A lone tryptophan sits on a strand of the DUF951 domain-containing protein from Veillonella, in a site made of strands, loops and a stretch of helix. This protein is the target of an 82-residue helical minibinder. All structures here are modelled, and all effects on binding are computed from them rather than measured.

Target sequence: MAFVRYYVGDVVKMKKSHPCGSAEWEVKRIGTDFTIVCRGCGHQVMLSRSKFEKAVKKIVIRSAEAEAAEAAKKEAASQAKVAAQADVSVSSPANTAGGDTVD

Starting binder: SEREVQRILNMVHMKVMHEKLSIRQLRNLIRILERARREVRRLLREPGVSEEERRRFYRYLGVIRAYLRALRRMLREAIRNQ

Here is the predicted structure of the unmutated complex.
Amino acid sequence: MAFVRYYVGDVVKMKKSHPCGSAEWEVKRIGTDFTIVCRGCGHQVMLSRSKFEKAVKKIVIRSAEAEAAEAAKKEAASQAKVAAQADVSVSSPANTAGGDTVD
Amino acid sequence: SEREVQRILNMVHMKVMHEKLSIRQLRNLIRILERARREVRRLLREPGVSEEERRRFYRYLGVIRAYLRALRRMLREAIRNQ
Repeated sequence: MAFVRYYVGDVVKMKKSHPCGSAEWEVKRIGTDFTIVCRGCGHQVMLSRSKFEKAVKKIVIRSAEAEAAEAAKKEAASQAKVAAQADVSVSSPANTAGGDTVD
Repeated sequence: SEREVQRILNMVHMKVMHEKLSIRQLRNLIRILERARREVRRLLREPGVSEEERRRFYRYLGVIRAYLRALRRMLREAIRNQ
């Protein structure tokens, strides 16, 4: 099973077209169910995650939220690496400043 | 009520997208959507309808129109192939 994380604002292409002629749907809300909106006519539908995932062919547009979540994850990982490095190389000033002696 | 319109439209979506529909079922769905359209028109006539509500109600009318067009086409085809 491929695991795909969906975000509000993602646009997906569905396997089957809506009667309006569009197959593209925007994710508007994720909770117990998905709320999605057809980009062709604005129809809003609620369906289970499993029905949504079965109907999706691919993600065609990633939301700004999805991009921000990935950026935040990358920044947190980078910050953890920098913090570990700072513990070795550069001390916080002055916690035990006892007159800058070479210990 | 607006909530009942939403439930009808979700049900029609699922039937149209996921089921094979008989002539009787197609006629029934058309009747249900025509009633839903009357209910949306009634909601638009209520005093104090906000601009947000009005936009939402006009969207429901557009969606109902798209489904009626699709269902009527399907019904004509089913009758022709009888």

At the start, binder helix 1 lies against target strand residues W25, H43 and V45 to L47, and reaches the loop at K16 and H18. Helix 3 meets target H18, P19, G42 and H43.

The first candidate is N10Q, in helix 1, where the asparagine hydrogen-bonds to the backbone of target M46. Predicted binding goes up sharply. Glutamine keeps the bond and also rests against target V45, while binder M14 picks up target K51. The extra methylene probably gives the amide a more comfortable reach. The edit is carried forward.

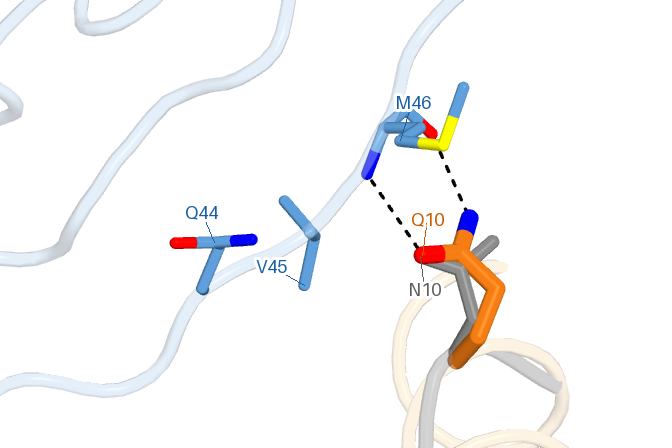
N10Q beside target Q44, V45 and M46, with the old side chain gray, the new one orange and target residues blue. In every panel, a dashed line is a polar contact in that particular model; a bond that most other predictions lack is treated as absent in the text.

Next is H18F, at a helix 1 histidine that only grazes target L47 and A55. In this variant, predicted recognition of the target is better. The phenylalanine settles against L47, and binder M17 gains a backbone hydrogen bond with target K16. A nonpolar ring plausibly suits this hydrophobic patch better than imidazole does. H18F joins the running best.

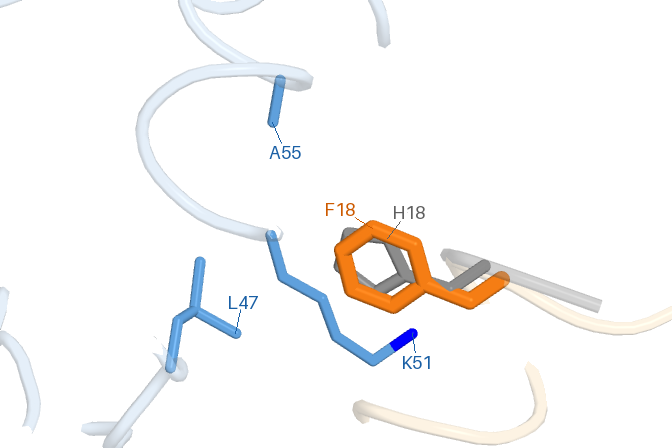
Binder H18F with target L47, K51 and A55.

Q10L/A66Y replaces the glutamine at target V45 and M46, along with a helix 3 alanine lying against target P19 and C20. Basically, the pair pushes expected binding far downward. No reliable bound arrangement emerges. Leucine cannot make the amide's hydrogen bond, and tyrosine may crowd the loop, but the two effects cannot be separated.

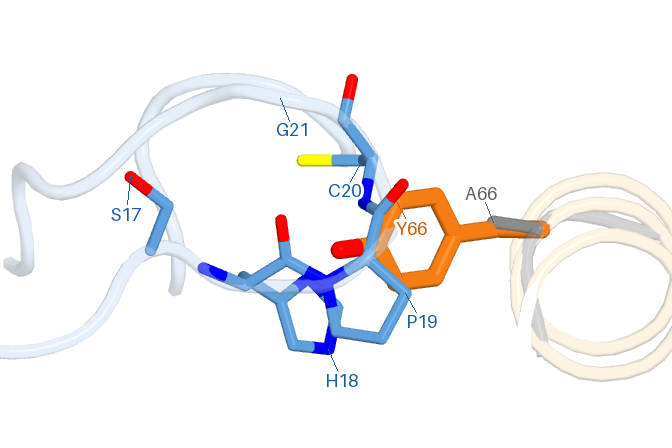
A66Y laid onto the earlier design's pose, by target S17 to G21.

Q10I/V63N changes the same glutamine and a helix 3 valine that touches target H43. Relative to the running best, it seems to strongly disfavor modelled complex formation. The binder cannot be placed with confidence. Loss of the amide, loss of nonpolar contact with H43, or both could be responsible.

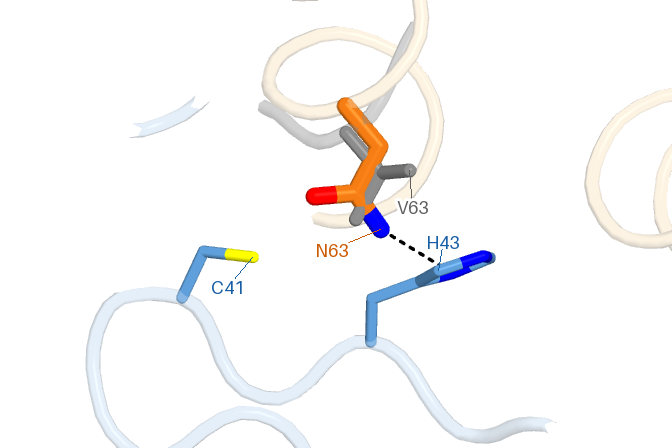
V63N near target C41 and H43.

M17D alters a helix 1 methionine that lies along target K16 and H18 and shares a backbone hydrogen bond with K16. The short version: likely much worse binding. The model finds no convincing docking. Aspartate is short and costly to strip of water, so it probably cannot replace methionine's packing, even with a lysine nearby.

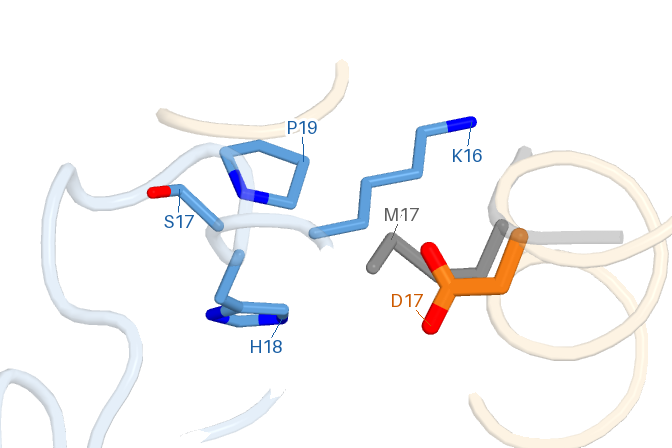
M17D laid onto the earlier design's pose, by target K16 to P19.

Q10I now comes alone, at the glutamine contacting target V45 and M46. Owing to this edit, the predicted complex weakens greatly. Its geometry is again uncertain, so V63N is not needed for such a drop. A branched hydrocarbon has no polar group to offer the M46 backbone, which is the likely cost.

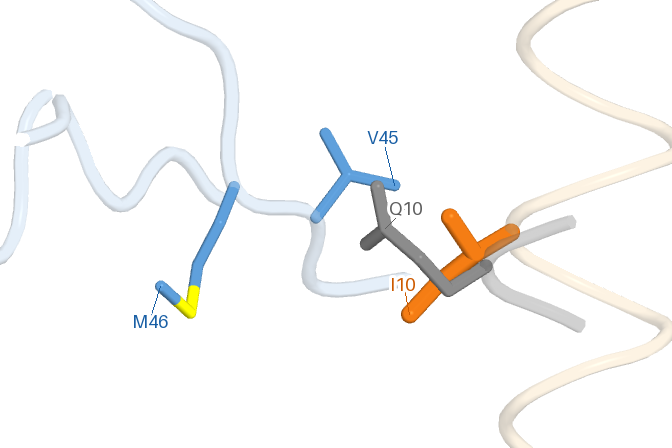
Q10I facing target V45 and M46.

Q10N returns that glutamine, on target V45 and M46, to the starting asparagine. Computed binding goes down. The shorter amide still reaches both residues, but binder M14 loses target K51, M17 loses its hydrogen bond with target K16, and A66 leaves target C20. Side-chain length here may set how the whole binder sits.

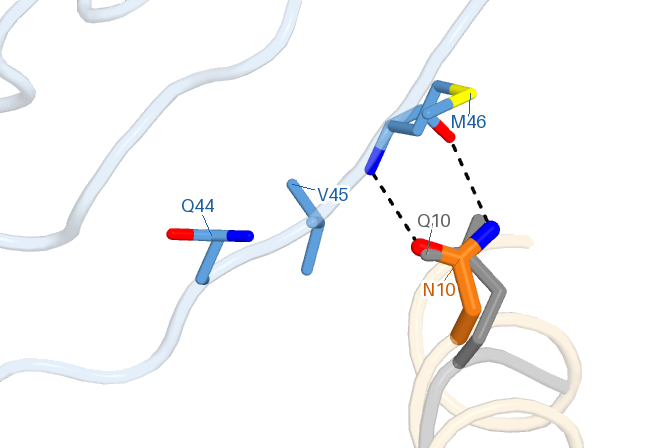
Q10N alongside target Q44, V45 and M46.

H13F/M14I edits neighbors in helix 1: the histidine touches target W25 and V45, and the methionine touches target L47 and K51. In this variant, modelled recognition is better. F13 spans target H18, W25, V45 and L47, whereas I14 only skims its predecessor's partners. Binder V16 gains target P19, and M17 gains target S17 but gives up its hydrogen bond with K16. Binder Y67 leaves target H43. Fuller hydrophobic packing by F13 is a plausible cause, though neither edit is tested alone. Both are kept.

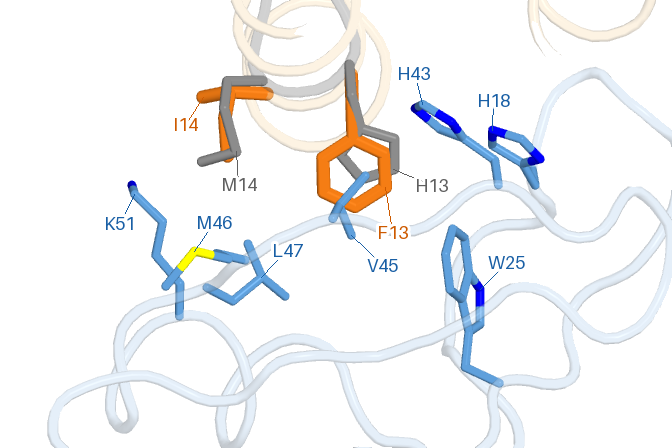
H13F/M14I among target H18, W25, V45, L47 and K51.

F13A/R59M removes that broadly engaged ring and changes a helix 3 arginine resting on target G42. Together the edits push predicted binding steeply downward. A13 retains only target V45, and M59 hardly reaches target C41 and G42. Binder M17 trades target K16 and S17 for W25, perhaps shifting toward the vacated space. The missing ring is the likelier cause, but this pair alone cannot establish that.

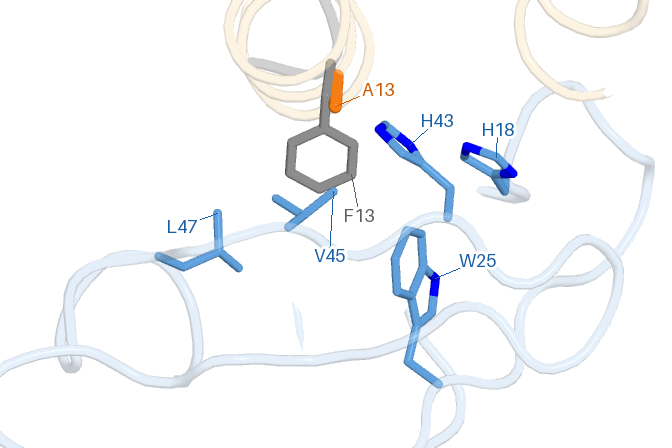
F13A with target H18, W25, H43, V45 and L47.

F13L puts an aliphatic side chain where the ring meets target H18, W25, V45 and L47. In short, much worse binding is likely. No trustworthy pose results. Hydrophobicity alone appears insufficient, and the size and flat face of phenylalanine may matter beside the target's aromatic residues.

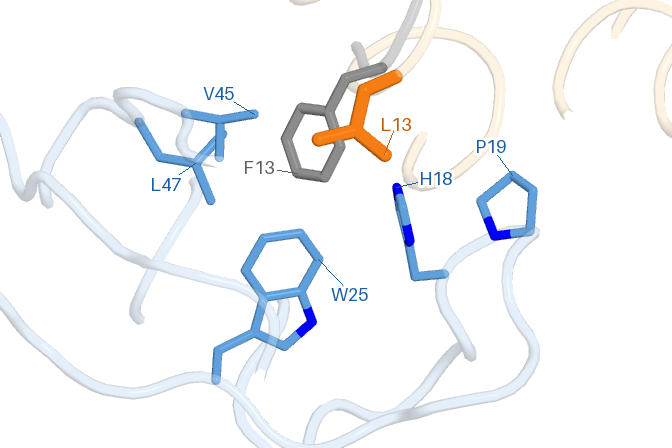
F13L amid target H18, P19, W25, V45 and L47.

A70E places an acid in helix 3, where alanine touches target P19. Relative to the running best, it seems to leave predicted complex formation about unchanged. Glutamate still contacts P19, and binder I14 gains target K51. The carboxylate can presumably stay in solvent. The edit is not adopted.

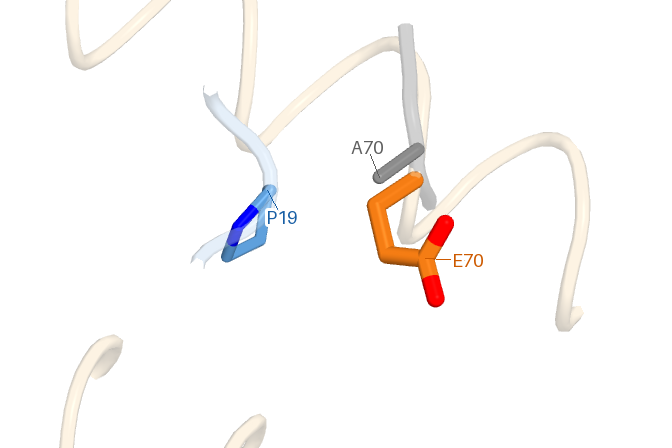
A70E next to target P19.

I14E/V63W changes the isoleucine skimming target L47 and K51 and the valine on target H43. With these edits, the modelled complex weakens greatly. Yet E14 forms a salt bridge with K51, and W63 covers target C41 to H43, hydrogen-bonding to the C41 backbone. Binder Y67 also gains a hydrogen bond to H43, while binder L9 and R59 lose H43 and G42, respectively. The new contacts do not explain the drop; tryptophan's bulk or a charge near L47 might.

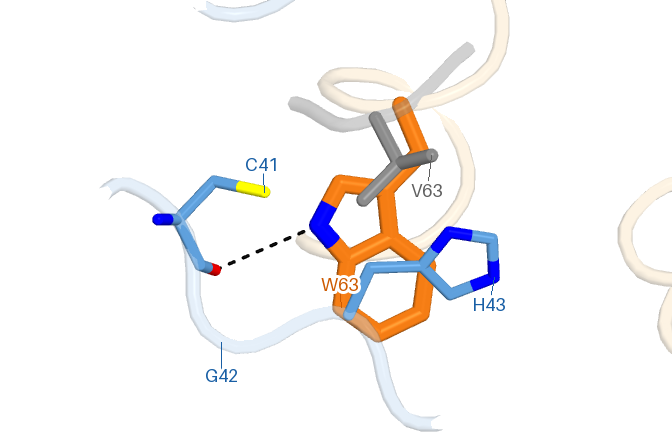
V63W against target C41, G42 and H43.

Q10F swaps the amide bonded to the target M46 backbone for a ring. Expected binding goes far down. F10 leans on target V45 without the hydrogen bond, and binder L9 and F13 lose target H43 and H18, respectively. As with isoleucine, nonpolar surface seems a poor substitute for a polar link to the strand.

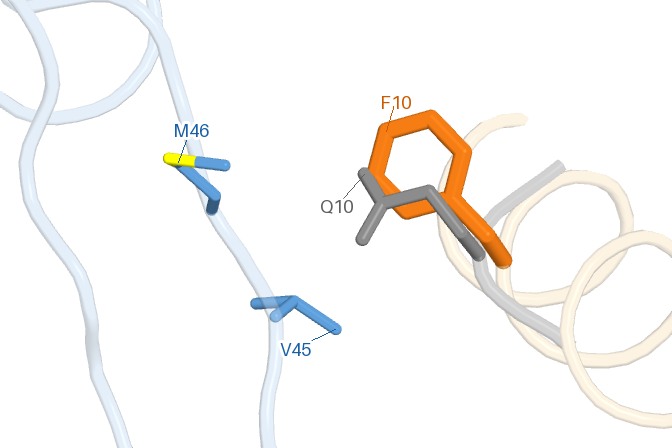
Q10F by target V45 and M46.

F18D replaces the helix 1 ring that now covers target L47, K51 and A55. Predicted recognition is much poorer in this variant. D18 makes a salt bridge with K51, but the packing is gone, and binder F13 and M17 both lose target H18. An exposed ion pair probably cannot repay the lost hydrophobic contact.

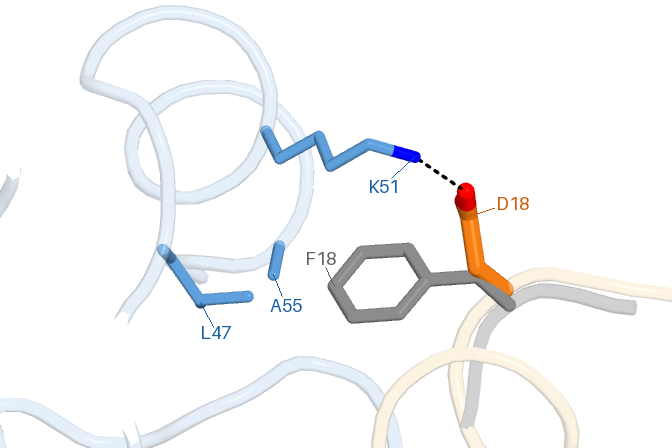
F18D with target L47, K51 and A55.

F18L tries a smaller nonpolar residue on that same patch of target L47, K51 and A55. Basically, it pushes computed binding far downward. Leucine touches target K51, K54 and A55 but misses L47. Although binder I14 gains L47 and K51, F13 loses target H18 and V16 loses target P19. The ring may help keep helix 1 seated against the target loop.

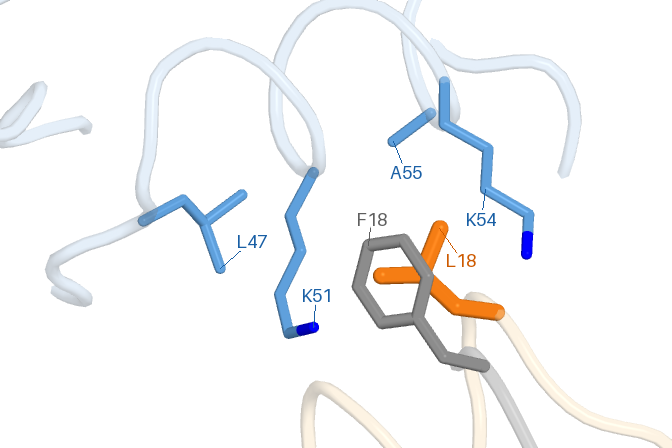
F18L near target L47, K51, K54 and A55.

R59M is tested singly, at the arginine on target G42. The short version: likely no real change in binding. Methionine touches target G42 and H43, while binder L9 leaves H43 and Y67 hydrogen-bonds to it. The charge looks dispensable, which points to F13A as the source of the earlier paired loss. The running best keeps R59.

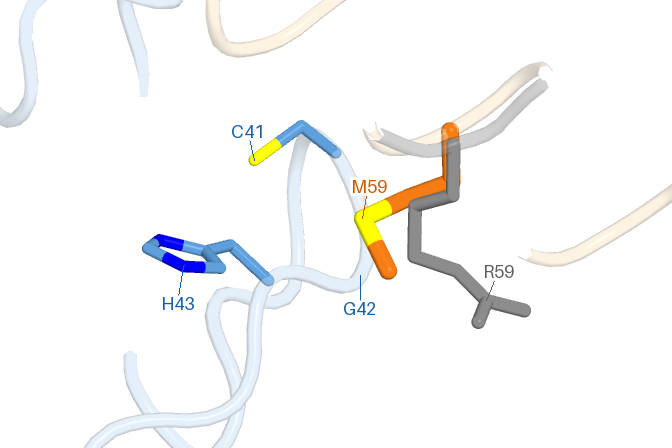
R59M beside target C41, G42 and H43.

F18W enlarges the ring lying on target L47, K51 and A55. Relative to the running best, it is predicted to disfavor complex formation, though less severely than leucine or aspartate. Tryptophan touches the same residues, so the contacts offer no explanation. The larger indole may simply fit less well.

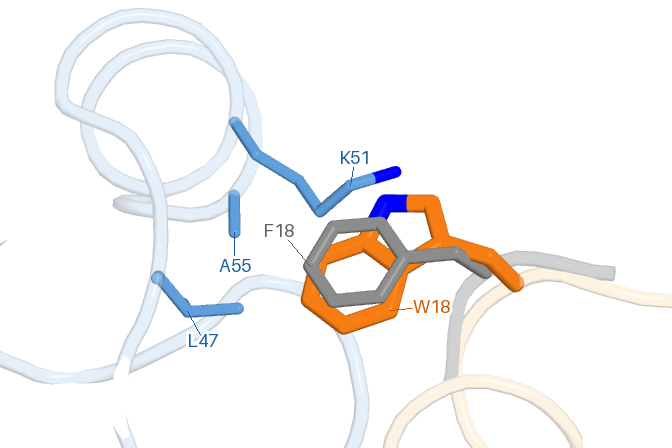
F18W over target L47, K51 and A55.

The best design overall is N10Q/H13F/M14I/H18F, which has a confidently modelled interface and is predicted to bind far better than the start.

Final binder: SEREVQRILQMVFIKVMFEKLSIRQLRNLIRILERARREVRRLLREPGVSEEERRRFYRYLGVIRAYLRALRRMLREAIRNQ

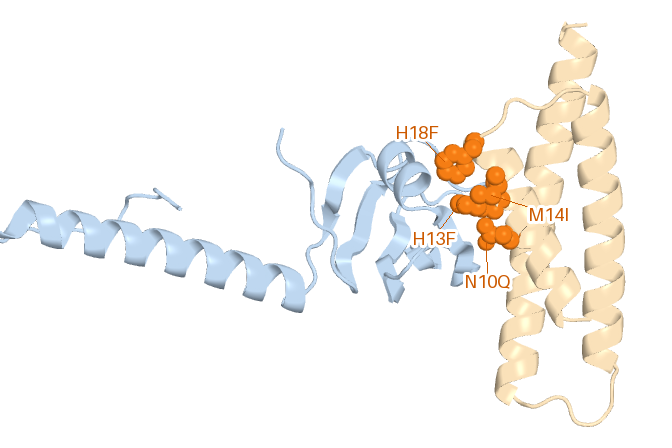
The whole final complex, with the target pale blue, the binder pale orange and side chains that differ from the start as orange spheres.

For this target, the predictions favor an interface carried by binder helix 1. Position 10 wants an amide that reaches the target M46 backbone, with glutamine ahead of asparagine. Position 13 wants phenylalanine among target H18, W25, V45 and L47. Position 18 also wants phenylalanine, across target L47, K51 and A55, with tryptophan a poorer alternative. Methionine at 17 suits the target loop from K16 to H18.

Helix 3 adds support through V63 on target H43, A66 on target P19, and Y67 hydrogen-bonded to target H18, and it tolerates methionine at 59 or glutamate at 70. Edits at 63 and 66 fare badly but appear only in pairs, so their own cost is unknown. The predictions argue against nonpolar residues at binder position 10, smaller aliphatic residues at 13 or 18, and acids at 17 or 18, even where an acid gains a salt bridge to target K51.